# Substitutions in a minibinder against a Methanosarcina protein

The target was a putative nucleotidyltransferase from Methanosarcina, possibly a single domain of it. Its binding site was largely helical, mixing aromatic side chains with charged and polar ones.

Target sequence: MDTLKLRIEYAKKALRTLKAITEEPFSVIVRDAAIQRFEYTSEVFWKVVKGYLDIQEGIICNSPKSCFKEAFKVGLLSEEETVKILEMVDDRNLTSHTYHEDVAEEIYRKIKDYWKLMDEVCRRVVEKIELDFPGSPAEK

Starting binder, 75 residues: SEEELYRRFELEDPAGVVAIIYNAVHRVLFAIIAPIVRARRRARGEDDDDADDEIYRLLNPLIDGLRALLFGNLP

A model of the two together, with the target as the first chain:
Amino acid sequence: MDTLKLRIEYAKKALRTLKAITEEPFSVIVRDAAIQRFEYTSEVFWKVVKGYLDIQEGIICNSPKSCFKEAFKVGLLSEEETVKILEMVDDRNLTSHTYHEDVAEEIYRKIKDYWKLMDEVCRRVVEKIELDFPGSPAEK
Amino acid sequence: SEEELYRRFELEDPAGVVAIIYNAVHRVLFAIIAPIVRARRRARGEDDDDADDEIYRLLNPLIDGLRALLFGNLP
Repeated sequence: MDTLKLRIEYAKKALRTLKAITEEPFSVIVRDAAIQRFEYTSEVFWKVVKGYLDIQEGIICNSPKSCFKEAFKVGLLSEEETVKILEMVDDRNLTSHTYHEDVAEEIYRKIKDYWKLMDEVCRRVVEKIELDFPGSPAEK
Repeated sequence: SEEELYRRFELEDPAGVVAIIYNAVHRVLFAIIAPIVRARRRARGEDDDDADDEIYRLLNPLIDGLRALLFGNLP
């Protein structure tokens, strides 16, 4: 549990810095920095979901796509969210090809929507962990 | 602002430094492991989307071990 809480805090920090870079005026430098942070943030994010599934659902998953599919099966993700996250995994795998301008621009256009999705799911994981740790009788 | 300038250069932002190192190591290890796994699977007549699960089963312990070493030295 403490490891999962640390992963969540680290993911929140990564998400905050990713949001901040998307608010900067566009330049090739800003775009490339945003893609680098997106690559890292998505990696930390799927490890949060992996940890949640292990601790809270008793499910072991080894790859990003398998973890997100299991998250859908247990109701952590909606169908729409799952489709978008699986597309995000494909885009994360393309980050090694961003020397092609078209690839870089396509990924950059989607980063804001991707951080919103990751941020929402992280908040949902936090809420579910707090509900499953009954230290507050007044809360469910 | 001054914090925004530091983020742009990523000199004082731990997320920037960790991102560069983690991404580089992850890419190198994946590039080594994935072709080996795919070649072994082809030799066994296995050539489908399940390759990722086998690749990450090998990759994850290596990355987790390296991350423990790297983060053990972070303030």

All structures and binding effects described here were computed, not measured. Each mutant was compared with the parent sequence, meaning the best design up to that point. Substitutions always refer to the binder.

## E2->I/N23->L

E2, in helix 1, had no steady target contact, while N23, in helix 2, hydrogen-bonded to target Q36 and packed against target E39. The predicted effect of the pair was to leave binding about as it was, so the parent stayed.

I2 remained free, and L23 lay against target E39 and Y40 in a shifted pose. Hydrophobic packing may have offset the lost hydrogen bonds.

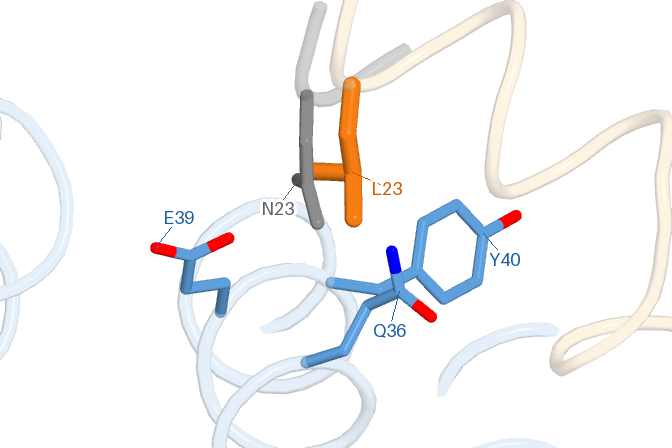
N23->L near target Q36, E39 and Y40, with the old side chain gray, the new one orange and target residues blue. Each close-up shows one of several predicted models, with close polar atoms joined by dashes; the discussion ignores those that don't recur across predictions.

## R67->T

R67, in helix 3, made no lasting contact with the target. Against the parent sequence, R67->T likely won on binding by a wide margin, and it was carried forward.

The pose shifted, T67 packed on target Y10, and binder D64 gained a salt bridge to target R7. A small, neutral side chain probably suited this positively charged neighborhood better.

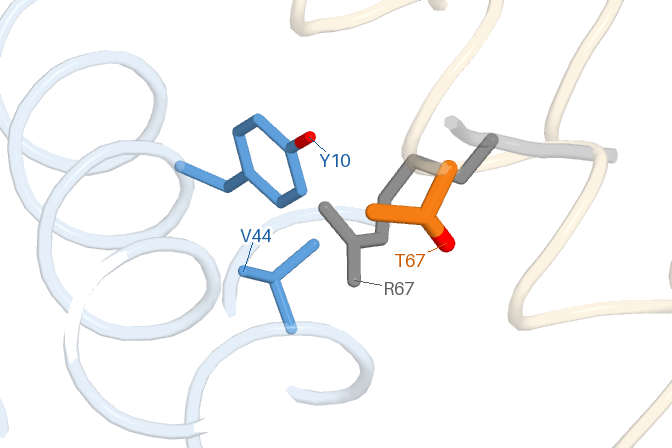
R67->T near target Y10 and V44, with the old binder laid onto the new pose.

## D53->Q/N60->H

In helix 3, D53 hydrogen-bonded to target S63 and S66, while N60 touched target K47 and hydrogen-bonded to the target backbone at N62. Next to the parent, this mutant was predicted to bind far worse and was dropped.

No reliable pose emerged, leaving no contacts to interpret. Longer or bulkier side chains may have disrupted the short polar links.

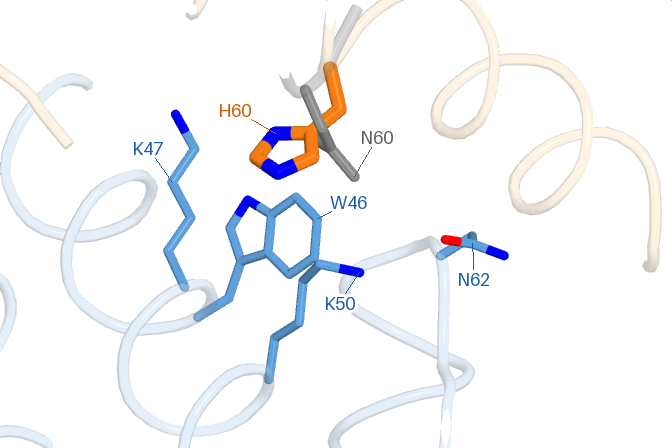
N60->H near target W46, K47, K50 and N62.

## N60->Y/F71->M

N60 held the target backbone at N62, while F71, also in helix 3, packed among target Y10, A14, Y40 and V44. With both replaced, the binder was expected to be a much looser partner, and the parent was retained.

The pose moved. Y60 reached target E43, W46 and P64, but M71 made no steady contact. Losing the aromatic ring from its hydrophobic patch was a plausible cause, as was losing the backbone bond.

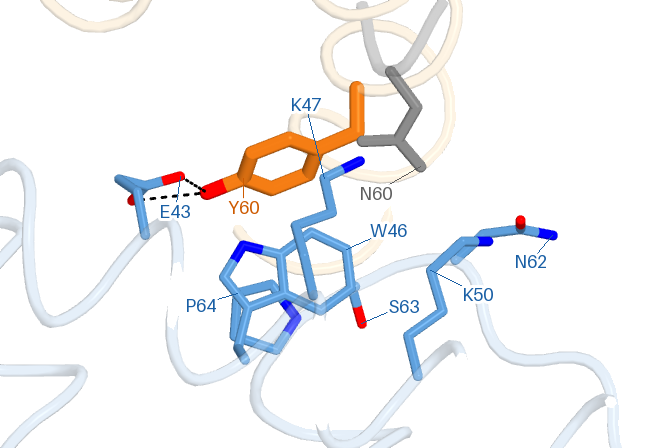
N60->Y near target E43, W46, K47, K50, N62, S63 and P64.

## E2->K

E2 now rested against target I29. Engineered into the parent sequence, E2->K roughly preserved predicted binding and was not adopted.

K2 touched the same residue, suggesting that charge mattered little here.

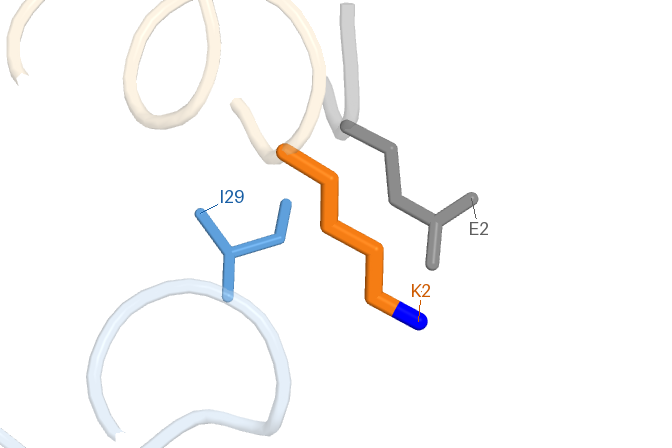
E2->K beside target I29.

## A19->R/D64->E

A19, in helix 2, packed on target Q36 and Y40, while D64 formed salt bridges with target R7 and K47. These substitutions greatly weakened computed binding and were discarded.

In a shifted pose, R19 kept only target Y40, and E64 lost its salt bridges despite retaining its charge. Either position may have required a short side chain.

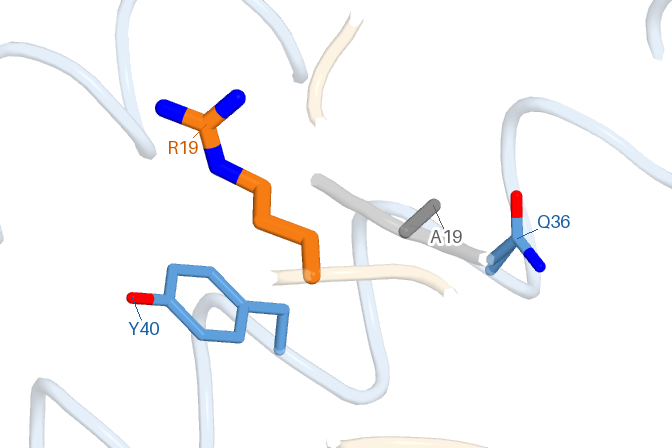
A19->R beside target Q36 and Y40.

## A15->L/R27->G

In helix 2, A15 touched target T17, while R27 paired with target E39 and hydrogen-bonded to the target backbone at T95. Against the parent, the pair likely lost heavily on binding and was set aside.

L15 packed on target T17 and Y40, binder V18 lost its contact with that tyrosine, and G27 touched nothing steadily. Crowding, lost polar bonds or glycine's poor helix propensity could each have contributed.

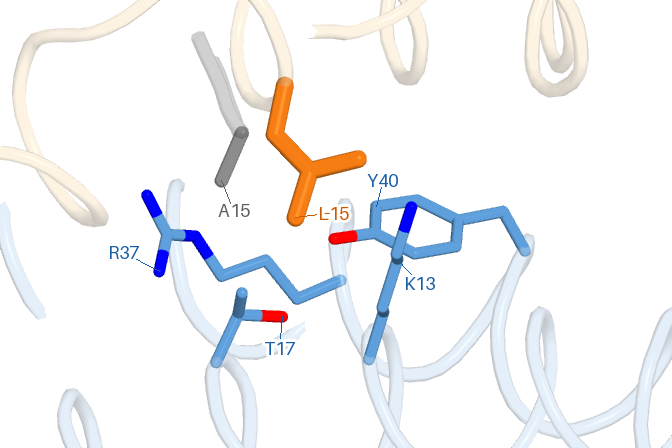
A15->L near target K13, T17, R37 and Y40.

## A19->V/N23->M

A19 and N23 both contacted target Q36, the former by packing and the latter through a hydrogen bond to its backbone. This mutant bound far worse than the parent in the prediction and was not kept.

Both new residues packed on target Y40 without holding Q36, and binder V18 again lost the tyrosine. Since leucine had been tolerated at 23 in an earlier parent, crowding by the branched V19 was a reasonable suspicion.

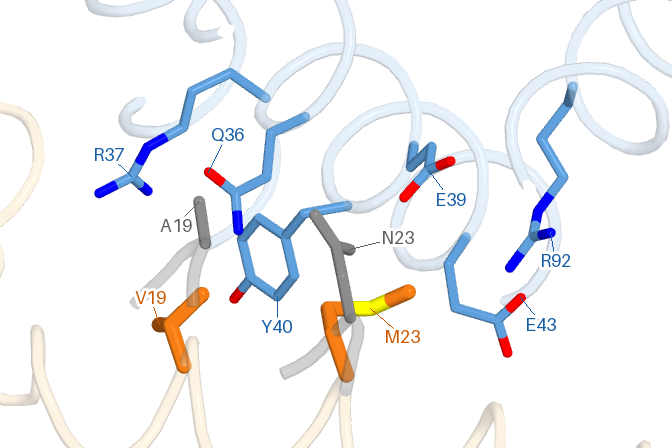
N23->M and A19->V near target Q36, R37, E39, Y40, E43 and R92.

## E10->F/Y22->F

E10, in helix 1, only grazed target A33 and Q36, while Y22, in helix 2, packed on target Y40 and E43. With both substitutions, the binder was predicted to be a tighter partner, and it became the parent sequence.

F10 packed on target I29, D32 and A33, binder F9 gained target V30, and F22 retained the tyrosine's contacts. New hydrophobic packing around helix 1 was the likelier explanation, although neither substitution was tested alone.

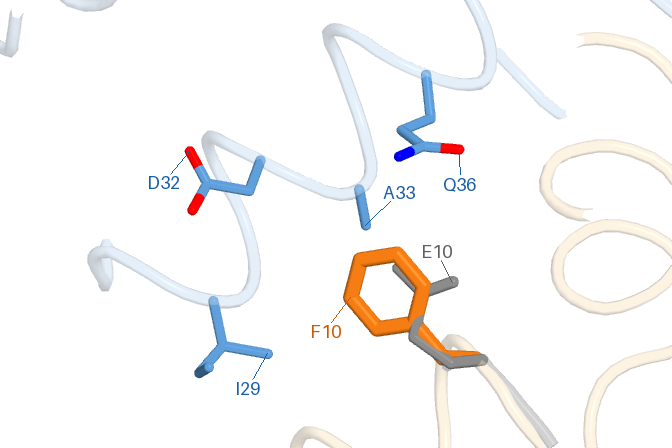
E10->F near target I29, D32, A33 and Q36.

## D52->N/Y56->R

In helix 3, D52 brushed target S63, while Y56 lay against target W46, S63 and P64. Introduced together, the substitutions sharply loosened modelled binding and were rejected.

N52 barely reached target N93. R56 formed a salt bridge with target E43 but lost target W46 and approached the like-charged target R92. The new ion pair apparently could not replace aromatic packing.

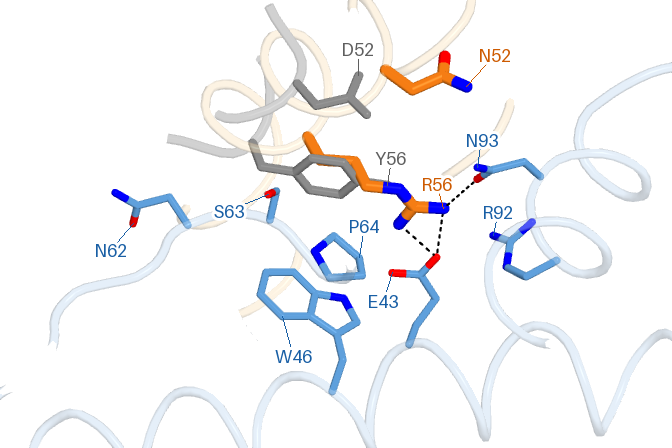
Y56->R and D52->N near target E43, W46, N62, S63, P64, R92 and N93.

## R8->Q/N23->M

R8, in helix 1, formed a salt bridge with target E24, while N23 hydrogen-bonded to target Q36 and E39. The pair's predicted effect was to weaken binding, so the parent stood.

Q8 made no steady contact, and M23 packed on target E39 and Y40 without hydrogen bonds. Either polar loss could have been responsible.

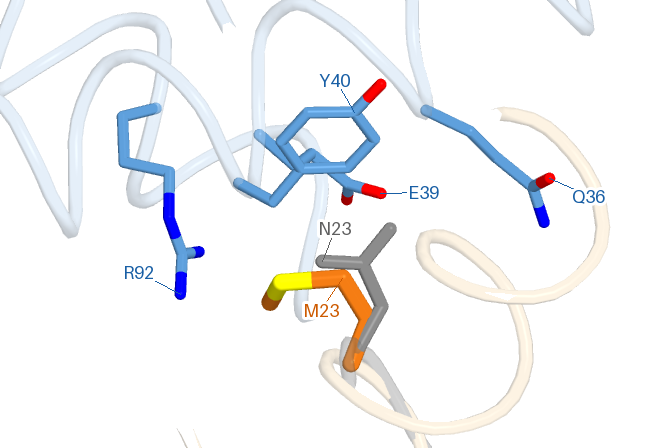
N23->M near target Q36, E39, Y40 and R92.

## T67->R

T67 packed on target Y10. Against the parent sequence, restoring arginine likely lost on binding by a large margin, and threonine stayed.

R67 still touched that tyrosine but lay close to target R7 and K47. Charge repulsion would explain the results in both directions at this position.

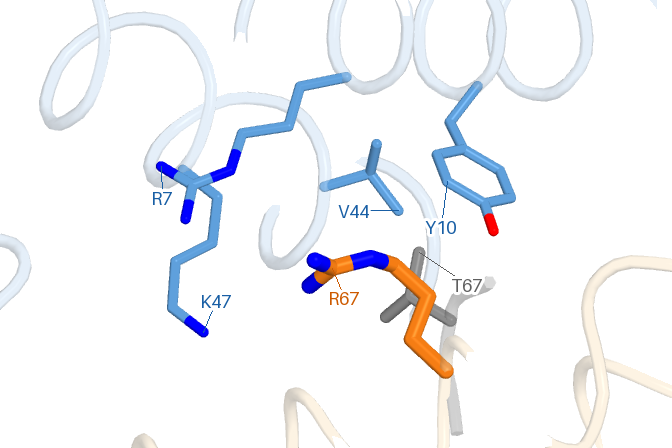
T67->R near target R7, Y10, V44 and K47.

## H26->F

H26, in helix 2, both packed against and hydrogen-bonded to target E43. The mutant was predicted to bind about as well as the parent, which was retained.

F26 kept the packing alone, suggesting that the hydrogen bond was dispensable.

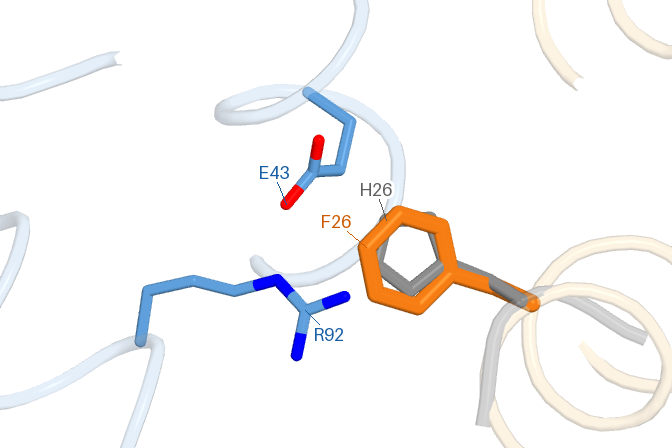
H26->F beside target E43 and R92.

## L5->E/A24->S

L5, in helix 1, packed on target I29, while A24, in helix 2, had no steady target contact. Given both substitutions, the binder was expected to hold the target more tightly, and it became the new parent.

E5 kept the packing and added a hydrogen bond to target S27. S24 remained out of contact, but binder V18 and N23 gained contacts with target Y40. The added bond may have helped, though an indirect effect of serine could not be excluded.

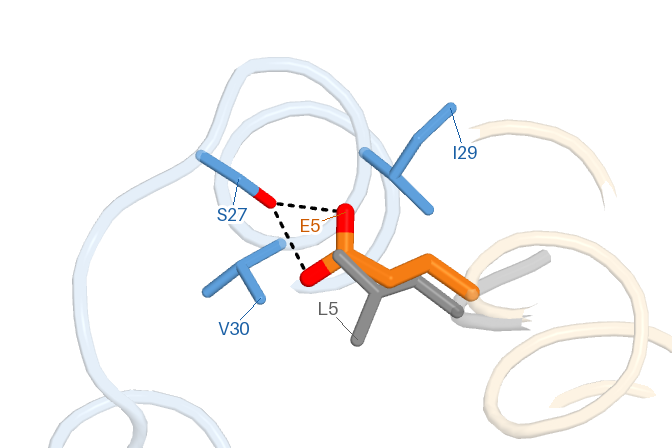
L5->E near target S27, I29 and V30.

## H26->F/R42->A

H26 still engaged target E43, while R42, in helix 2, had no lasting target partner. Engineered into the parent sequence, this pair approximately preserved computed binding and was not carried forward.

F26 again packed on target E43, and A42 remained free, consistent with a position outside the interface.

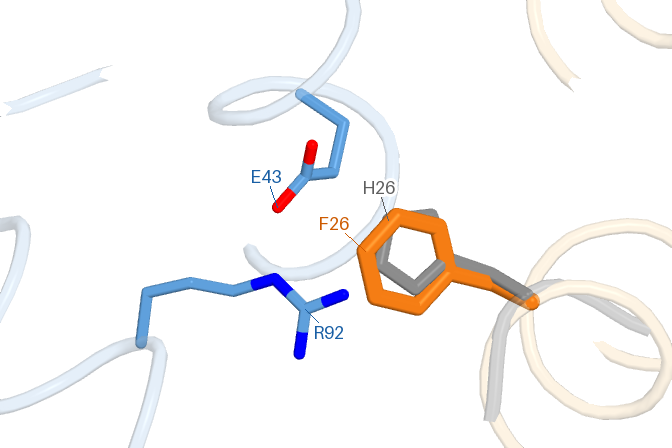
H26->F with target E43 and R92.

## R8->K/H26->F

R8 paired with target E24, and H26 with target E43. Their replacement left predicted binding essentially unchanged, and so the parent remained.

K8 barely reached target E24, while F26 packed as before. A firm salt bridge at position 8 therefore seemed unnecessary.

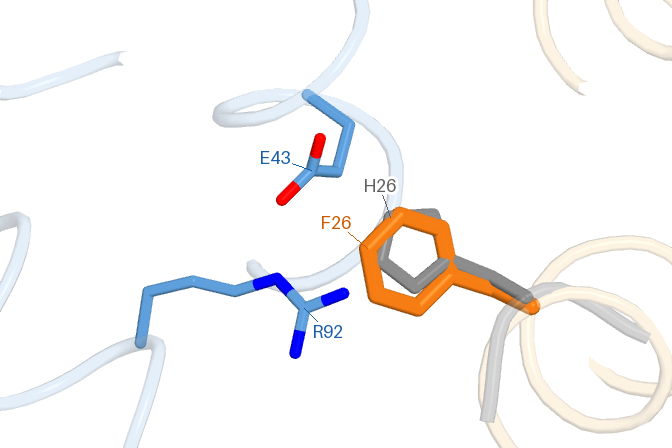
H26->F alongside target E43 and R92.

## The resulting design

The best design carried L5->E/E10->F/Y22->F/A24->S/R67->T. It was predicted to bind far better than the starting binder, with a confidently modelled interface.

Final sequence: SEEEEYRRFFLEDPAGVVAIIFNSVHRVLFAIIAPIVRARRRARGEDDDDADDEIYRLLNPLIDGLTALLFGNLP

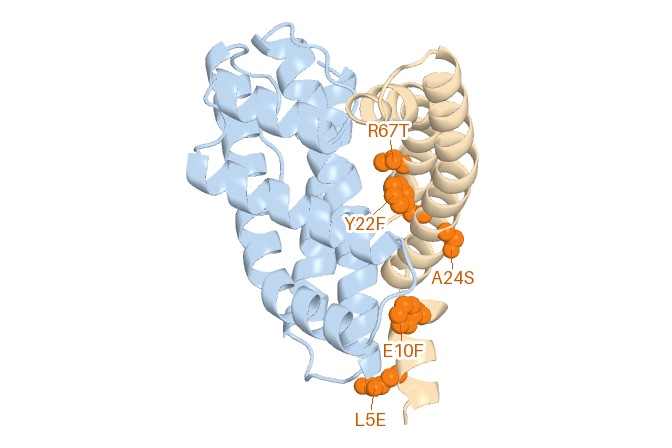
The whole final complex, with the target pale blue, the binder pale orange and side chains that differ from the start as orange spheres.

## What the predictions favored

The clearest preference was for small, neutral threonine over arginine at binder position 67, beside target Y10, R7 and K47. Evidence elsewhere came mostly from paired substitutions. It favored aromatic binder residues on the target's hydrophobic patches: F10 on I29 and A33, F22 on Y40, Y56 on W46 and P64, and F71 between Y10 and Y40.

Around these, the predictions favored polar binder side chains of suitable reach: E5 for target S27, N23 for target Q36 and E39, R27 for the target backbone at T95, D53 and N60 for the target's N62–S66 stretch, and D64 for target R7 and K47. Binder positions 2, 26 and 42 tolerated the changes tried. The predictions argued against enlarging binder A15 or A19, removing the aromatic rings at 56 or 71, and placing positive charge at 67.